# Fitting a nanobody around an exposed phenylalanine

A phenylalanine juts from a helix of our target, a polymerase beta nucleotidyltransferase domain-containing protein. Other aromatic rings lie nearby, and the starting nanobody covers the patch with its framework and its binding loops, CDR1 to CDR3.

The target sequence is: MELEKLPKSIQDELNIAKEIILTAGAKEIYIFGSIARGDYSDNSDIDLAIIGLEKSKFFHVYGELLEKLRHDIDVIGLDYDNEFSTELKKSGTLIRVA

The starting nanobody is: QVQLQESGGGLVQAGGSLKLSCTASGLTGIIIFMGWFRQIARKKREFVASIYTEDGATNYLDSVKGRFIISRDDAKNTLYLQMNSLKPEDTAVYYCAADARVREGDIPIIKRYWGQGTQVTVSS

The two are predicted to dock like this:
Amino acid sequence: MELEKLPKSIQDELNIAKEIILTAGAKEIYIFGSIARGDYSDNSDIDLAIIGLEKSKFFHVYGELLEKLRHDIDVIGLDYDNEFSTELKKSGTLIRVA
Amino acid sequence: QVQLQESGGGLVQAGGSLKLSCTASGLTGIIIFMGWFRQIARKKREFVASIYTEDGATNYLDSVKGRFIISRDDAKNTLYLQMNSLKPEDTAVYYCAADARVREGDIPIIKRYWGQGTQVTVSS
Repeated sequence: MELEKLPKSIQDELNIAKEIILTAGAKEIYIFGSIARGDYSDNSDIDLAIIGLEKSKFFHVYGELLEKLRHDIDVIGLDYDNEFSTELKKSGTLIRVA
Repeated sequence: QVQLQESGGGLVQAGGSLKLSCTASGLTGIIIFMGWFRQIARKKREFVASIYTEDGATNYLDSVKGRFIISRDDAKNTLYLQMNSLKPEDTAVYYCAADARVREGDIPIIKRYWGQGTQVTVSS
């Protein structure tokens, strides 16, 4: 997937999200879901996966994203111990954006 | 089915206190995060406070630090928000949120649940 081919509205939102998440101390950011599959429109949800964010900061970062972004947002932690994160990594539908 | 039920909202004068509760029921999984968000009229929901259930670590919106205290009773699956020194700008619908590890068919997932909200009104 070439990120520069995404709609400008999504690119602008990803840039805002990256700044918020990295400023909070996260190490890596990925997109998944419909955008990562290339199955998107201007109104598609933005699904983000994060590595390296302190767990206590998670809802605070999510709240900033809700406040600042126009698209619907879902955020998960890839380094959280759960089976969904493992299946997501194995599927290969993650695209690194930071 | 996971359900979150808030209580404790109401009308209070500036400088007063309220304690909100949020009880989780119908859980078939483990709660990972719990928190409070609020929605002031015509604005998007904003984060207020959260707690990470594994180690109890908390986080707060800057404007409520020192006035609001989030806590949890693990045995009751109940989240609390003690709100002190209330100001008119704290007037909002307060929502409880939880991320829980649940099963969708054969696959465990993390799902975010919201309560229906409780109104807090702070009069001057």

That phenylalanine is target F59. Numbering runs sequentially along each chain, without an antibody scheme. Each step edits the baseline, the best nanobody so far. However plausible, all structures and binding effects here are computed predictions, not measurements.

## The edges of the site

Step 1. In CDR3, R101 and I110 rest against target N82, and P108 against target E83. What follows from R101→Y, P108→W and I110→G?

Prediction: The edits are expected to destabilize the complex greatly, leaving no reliable pose. Removing a proline and adding a glycine may loosen the loop, though no single edit can be blamed.

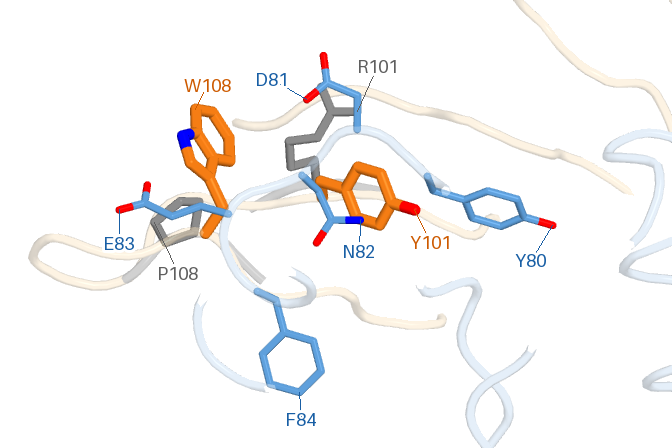
R101→Y and P108→W are overlaid on the earlier pose near target N82 and E83, with old side chains gray, new ones orange and target residues blue. Throughout, dashed lines are the polar contacts of just the one model drawn; the text follows the consensus of the predictions, so the two can differ.

Step 2. G35 in CDR1 only grazes target F59, while binder R101 meets target N82. How do G35→V and R101→S fare?

Prediction: The pair is predicted to diminish binding, and the nanobody cannot be placed with confidence. Valine may crowd the target's ring, or the arginine may be missed.

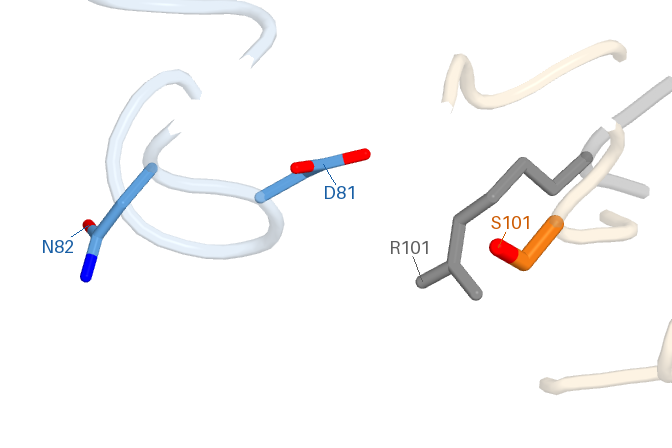
R101→S is shown beside target D81 and N82.

Step 3. A57 in CDR2 lightly brushes target S56. What does adding a hydroxyl through A57→S do?

Prediction: It is predicted to boost binding greatly, and it enters the baseline. Serine still hardly reaches target S56, but binder N59 now meets target H60 and binder A97 meets target F59, while binder R101 leaves target N82. The local contact does not explain the gain; perhaps the nanobody settles differently.

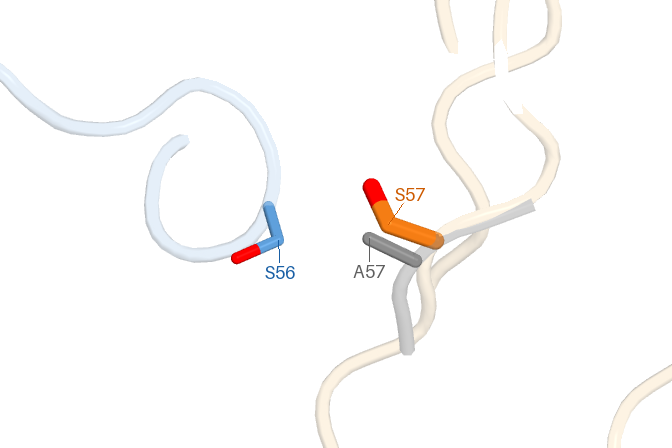
A57→S is shown beside target S56.

## The aromatic patch and its neighboring strand

Step 4. F33 in CDR1 nestles among target K55, F58, F59 and Y80, and binder P108 touches target E83. What happens with F33→N and P108→W?

Prediction: Together they are predicted to be harmful. N33 hydrogen-bonds to the backbone of target K55 and keeps target F59, but loses F58 and Y80. W108 forms backbone hydrogen bonds with target E83, while binder N59 releases target S56 and H60. The new bonds apparently do not repay the lost packing.

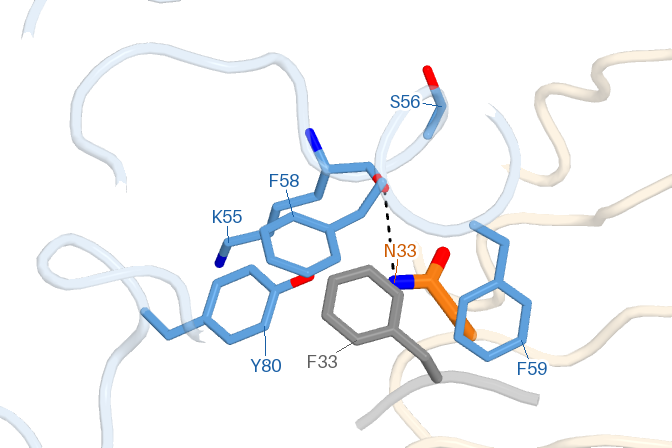
F33→N is shown among target K55, F58, F59 and Y80.

Step 5. R112 in CDR3 lies against target Y62, forms a salt bridge with target D74 and hydrogen-bonds to the backbone of target V75. What if R112→Q accompanies F33→I in the aromatic patch?

Prediction: Modelled binding diminishes sharply, and no dependable pose emerges. Isoleucine lacks the broad ring and glutamine the charge, so either loss could matter.

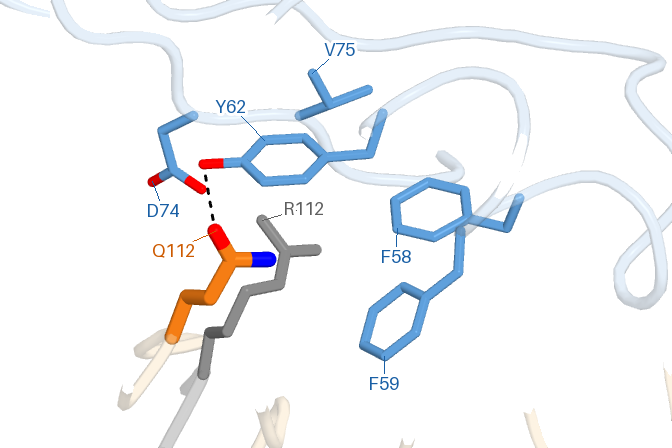
R112→Q is shown near target Y62, D74 and V75.

Step 6. Binder S57 skims target S56, binder A97 touches target F59, and binder R112 holds target Y62, D74 and V75. What about S57→Y, A97→K and R112→K?

Prediction: This set is predicted to be very harmful, and its placement is uncertain. One possible cause is lysine at 97, which puts a long, charged side chain where a methyl group met a hydrophobic ring.

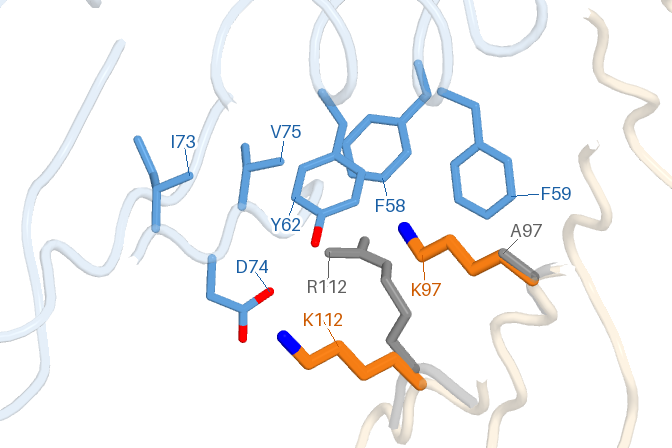
R112→K and A97→K are overlaid on the earlier pose near target F59, Y62 and D74.

## The flanks at target F84 and K55

Step 7. I32 in CDR1 has no lasting target contact, and I109 in CDR3 just reaches target F84. Do I32→L and I109→E make a difference?

Prediction: They are predicted to stabilize the complex, and both join the baseline. L32 grazes target D81, E109 still only brushes target F84, and binder N59 gains a hydrogen bond to the backbone of target S56. Such light contacts do not reveal which edit helps.

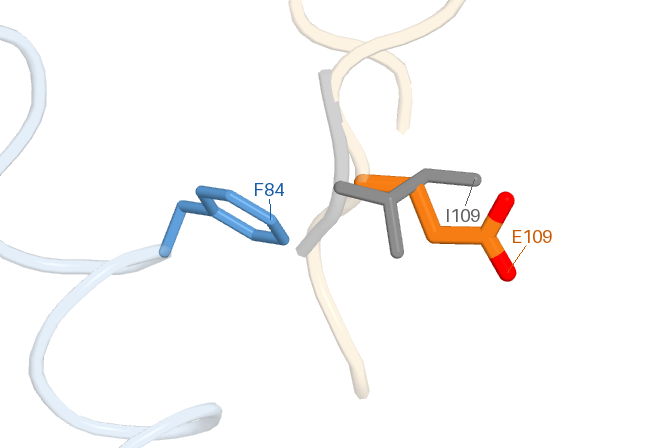
I109→E is shown beside target F84.

Step 8. Binder I110 now leans on target D81 and F84, while binder R112 engages target Y62, D74 and V75. Where do I110→P and R112→N lead?

Prediction: A large destabilization is predicted. P110 reaches target F32, I76 and F84. N112 retains target Y62 and V75 but loses the salt bridge, and binder F37 leaves target Y62. In this setting, those losses may outweigh the proline's hydrophobic contacts.

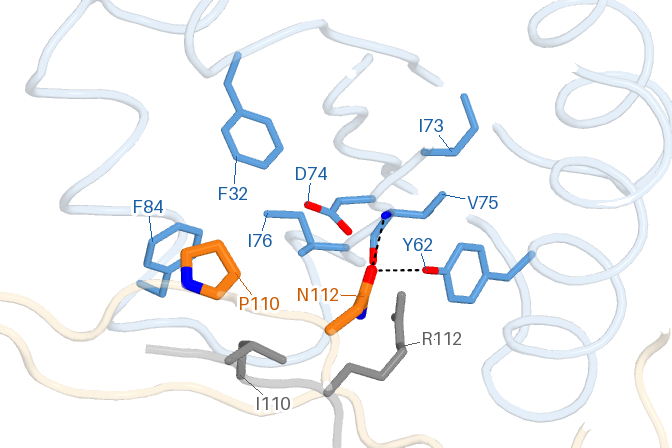
R112→N and I110→P are shown with target F32, Y62, D74, I76 and F84.

Step 9. Y52 in CDR2 lies along target K55, and R103 in CDR3 forms a salt bridge with target E83. What comes of Y52→S and R103→S?

Prediction: The pair is predicted to diminish binding severely. Neither serine keeps a steady target contact, although binder E54 gains a salt bridge with target K55. Serine is probably too short to replace the ring or the charged arm.

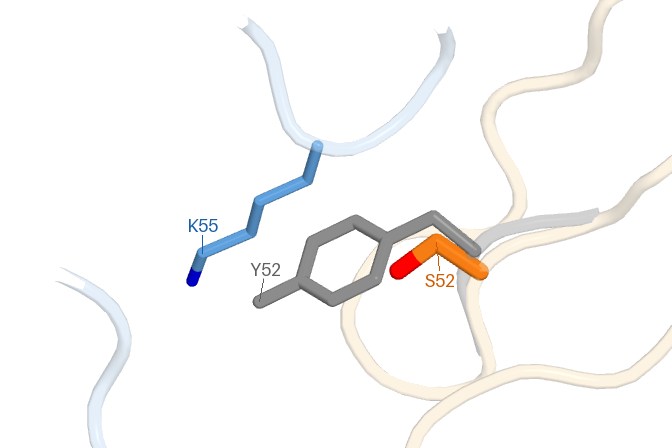
Y52→S is shown beside target K55.

## CDR3 against target F58 and F59

Step 10. Binder D99 sits against target F59, P108 against target E83 and E87, and I110 against target D81 and F84. How does the complex respond to D99→H, P108→W and I110→P?

Prediction: The modelled complex is strongly destabilized. H99 touches target F58 and F59, and P110 touches target I76 and F84. However, W108 keeps only target E83, and binder R112 shifts its hydrogen bond from the backbone of target V75 to that of I73. The loop may not accommodate all these edits at once.

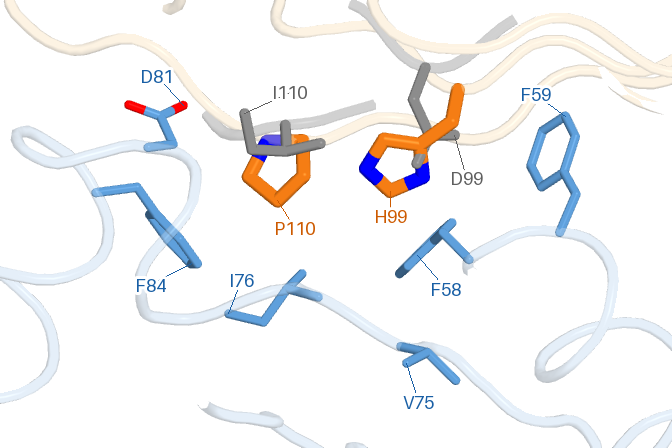
D99→H and I110→P are shown with target F58, F59, I76 and F84.

Step 11. What does D99→H do alone, replacing the acid that rests on target F59?

Prediction: It is predicted to be very harmful. Histidine contacts target F58, F59 and Y62, yet binder N59 loses its hydrogen bond to target H60, and binder E46 parts from target E67. The larger ring may gain local contact by disturbing the fit elsewhere.

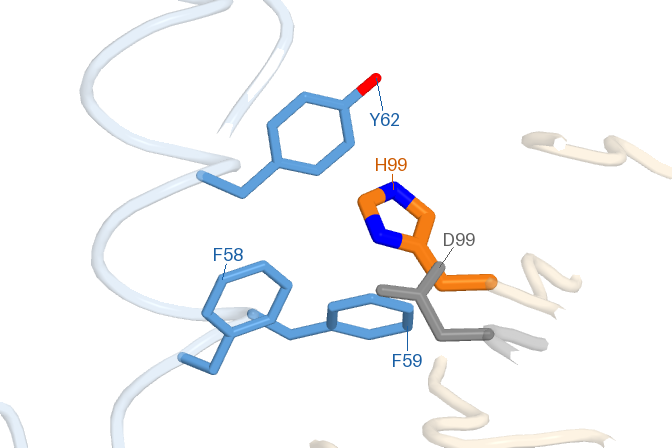
D99→H is shown among target F58, F59 and Y62.

Step 12. Binder A100 has no steady partner, D99 meets target F59, and R112 spans target Y62, D74 and V75. What if D99→H comes with A100→V and R112→N?

Prediction: Computed binding diminishes. H99 touches target F58, F59 and I76 and hydrogen-bonds to the backbone of target G77. V100 finds no partner, and N112 trades the salt bridge to target D74 for a hydrogen bond. The cost may lie partly elsewhere, as binder F37 leaves target Y62 and binder N59 leaves target H60.

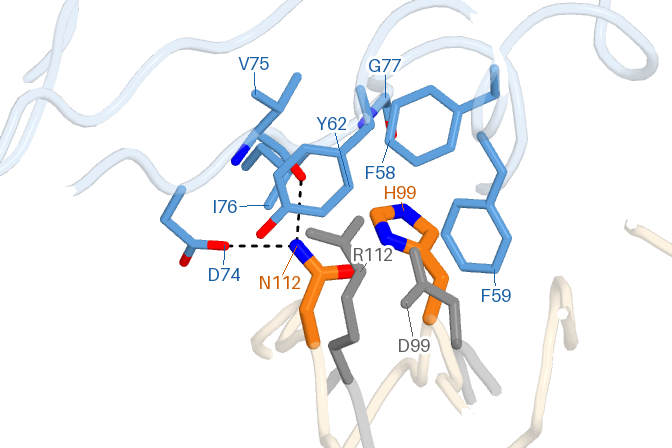
R112→N and D99→H are shown with target F58, F59, Y62, D74 and G77.

Step 13. Binder F33, S50 and D99 all border target F59, with F33 also touching target K55, F58 and Y80. What is the effect of F33→L, S50→R and D99→L?

Prediction: They are predicted to destabilize the complex greatly, and no trustworthy pose remains. Arginine may be too bulky and charged for the serine's space, although both leucines also reshape the pocket.

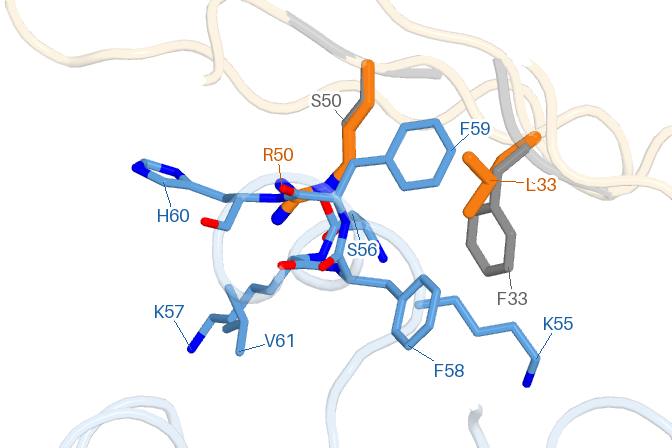
F33→L and S50→R are shown near target K55, F58, F59 and H60.

Step 14. T28 in CDR1 makes no steady target contact, binder D99 touches target F59, and binder I110 touches target D81 and F84. How do T28→D, D99→H and I110→P fare?

Prediction: The combination is predicted to be helpful and becomes the baseline. H99 lies against target F58 and F59, and P110 against target I76 and F84, while D28 has no partner. Binder I107 and E109 settle onto target E83 and F84, respectively.

Histidine and proline plausibly suit these nonpolar surfaces, but step 10 contains both as well. This design differs from that one by keeping P108 and adding D28, and either difference could explain the reversal.

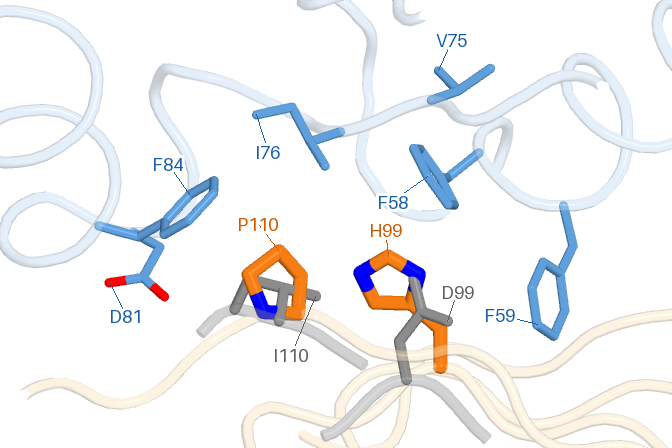
D99→H and I110→P are shown near target F58, F59, I76, D81 and F84.

## Binder positions 33 and 112

Step 15. Binder F33 still sits among target K55, F58, F59 and Y80. What does F33→N do by itself?

Prediction: Binding is predicted to diminish steeply. Asparagine hydrogen-bonds to the backbone of target K55 and touches target F59, but gives up F58 and Y80. Binder P110 also slips off target I76. Here the small amide seems unable to fill the ring's space.

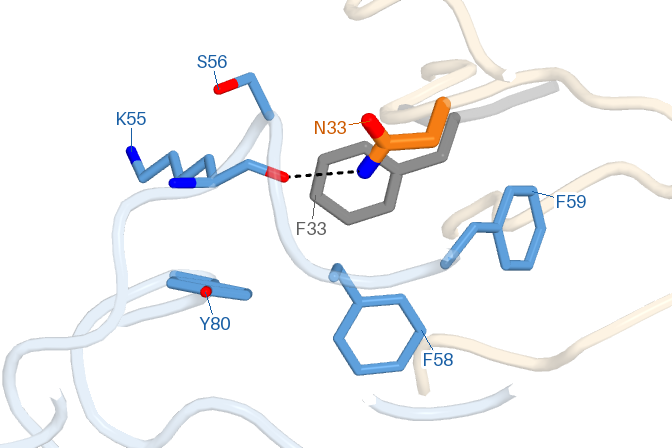
F33→N is shown with target K55, F58, F59 and Y80.

Step 16. Binder R112 still bonds to target Y62, D74 and the V75 backbone. What does R112→N do by itself?

Prediction: It is predicted to be harmless, with binding about the same, so the baseline keeps arginine. N112 preserves the packing and hydrogen bond with target Y62 but loses D74 and V75. That salt bridge appears dispensable here, perhaps because binder R101 gains another with target E83.

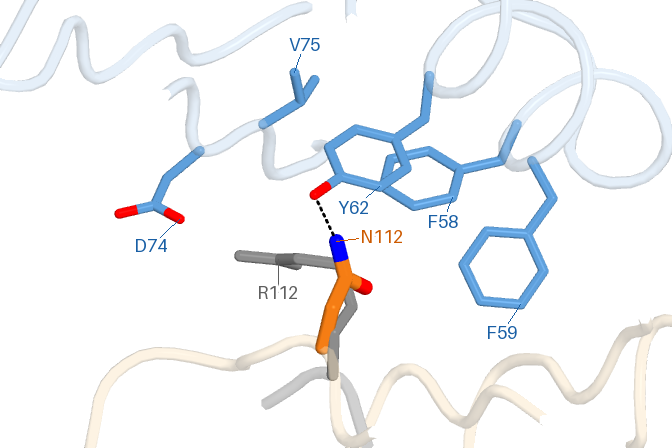
R112→N is shown near target Y62, D74 and V75.

Step 17. What happens when F33→N and R112→N come together, replacing both the ring beside target F58 and Y80 and the charge beside target D74?

Prediction: The pair is predicted to leave binding essentially unchanged, and the baseline stands. N33 now touches target F58 and F59 and hydrogen-bonds to target Y80 and the K55 backbone. N112 rests on target Y62 and hydrogen-bonds to target D74 and the V75 backbone. The shorter residue at 112 may let the nanobody shift so that N33 recovers the partners it lacks in step 15.

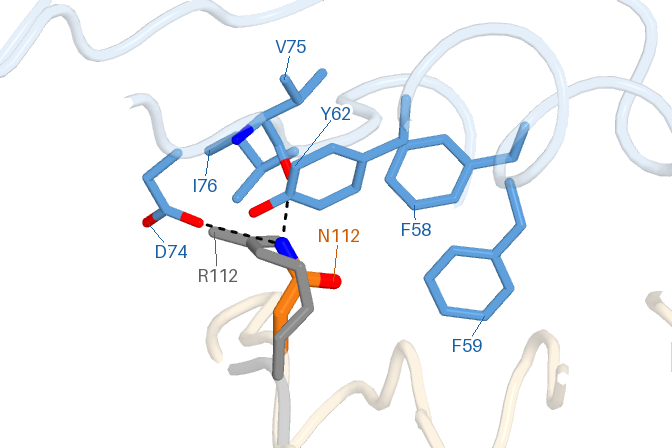
R112→N is shown with target Y62, D74, V75 and I76.

## The whole interface

The best design overall comes from step 14 and carries T28→D, I32→L, A57→S, D99→H, I109→E and I110→P. It is predicted to bind far better than the starting nanobody, with a confidently modelled interface.

Its sequence is: QVQLQESGGGLVQAGGSLKLSCTASGLDGIILFMGWFRQIARKKREFVASIYTEDGSTNYLDSVKGRFIISRDDAKNTLYLQMNSLKPEDTAVYYCAAHARVREGDIPEPKRYWGQGTQVTVSS

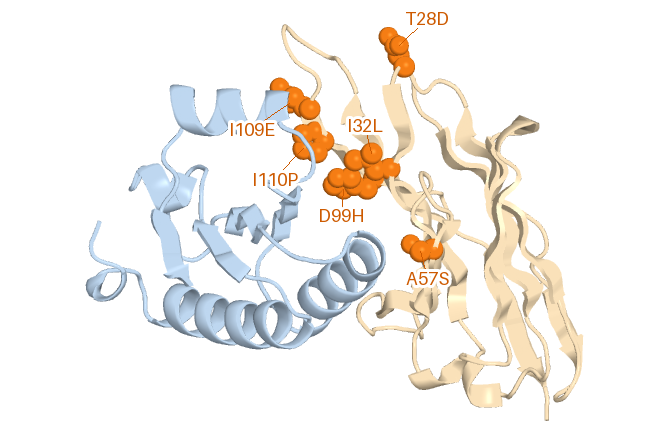
The final complex shows the target in pale blue and the binder in pale orange, with side chains that differ from the start as orange spheres.

So what does this target want? The predictions favor a snug, largely aromatic pocket around target F59, built from binder F33, F37, F47 and H99, with small residues at 35, 50 and 97. In CDR2, they favor serine at 57, the only edit shown to help alone, alongside Y52 against target K55 and N59 hydrogen-bonded to target H60.

In CDR3, the favored arrangement places P108 by target E83 and P110 on target I76 and F84. Histidine at 99 and proline at 110 improve the design only in the combination that also has D28 and P108. Binder position 112 suits a polar side chain that reaches target Y62: arginine or, in the final setting, asparagine.

The predictions argue against combinations that crowd the pocket with long, positively charged residues, put tryptophan at 108, or trim Y52 and R103 to serine. They also favor keeping the ring at 33, where asparagine is tolerated only alongside N112. Around this patch, an edit's predicted value depends on its companions, and added contacts alone are a poor guide.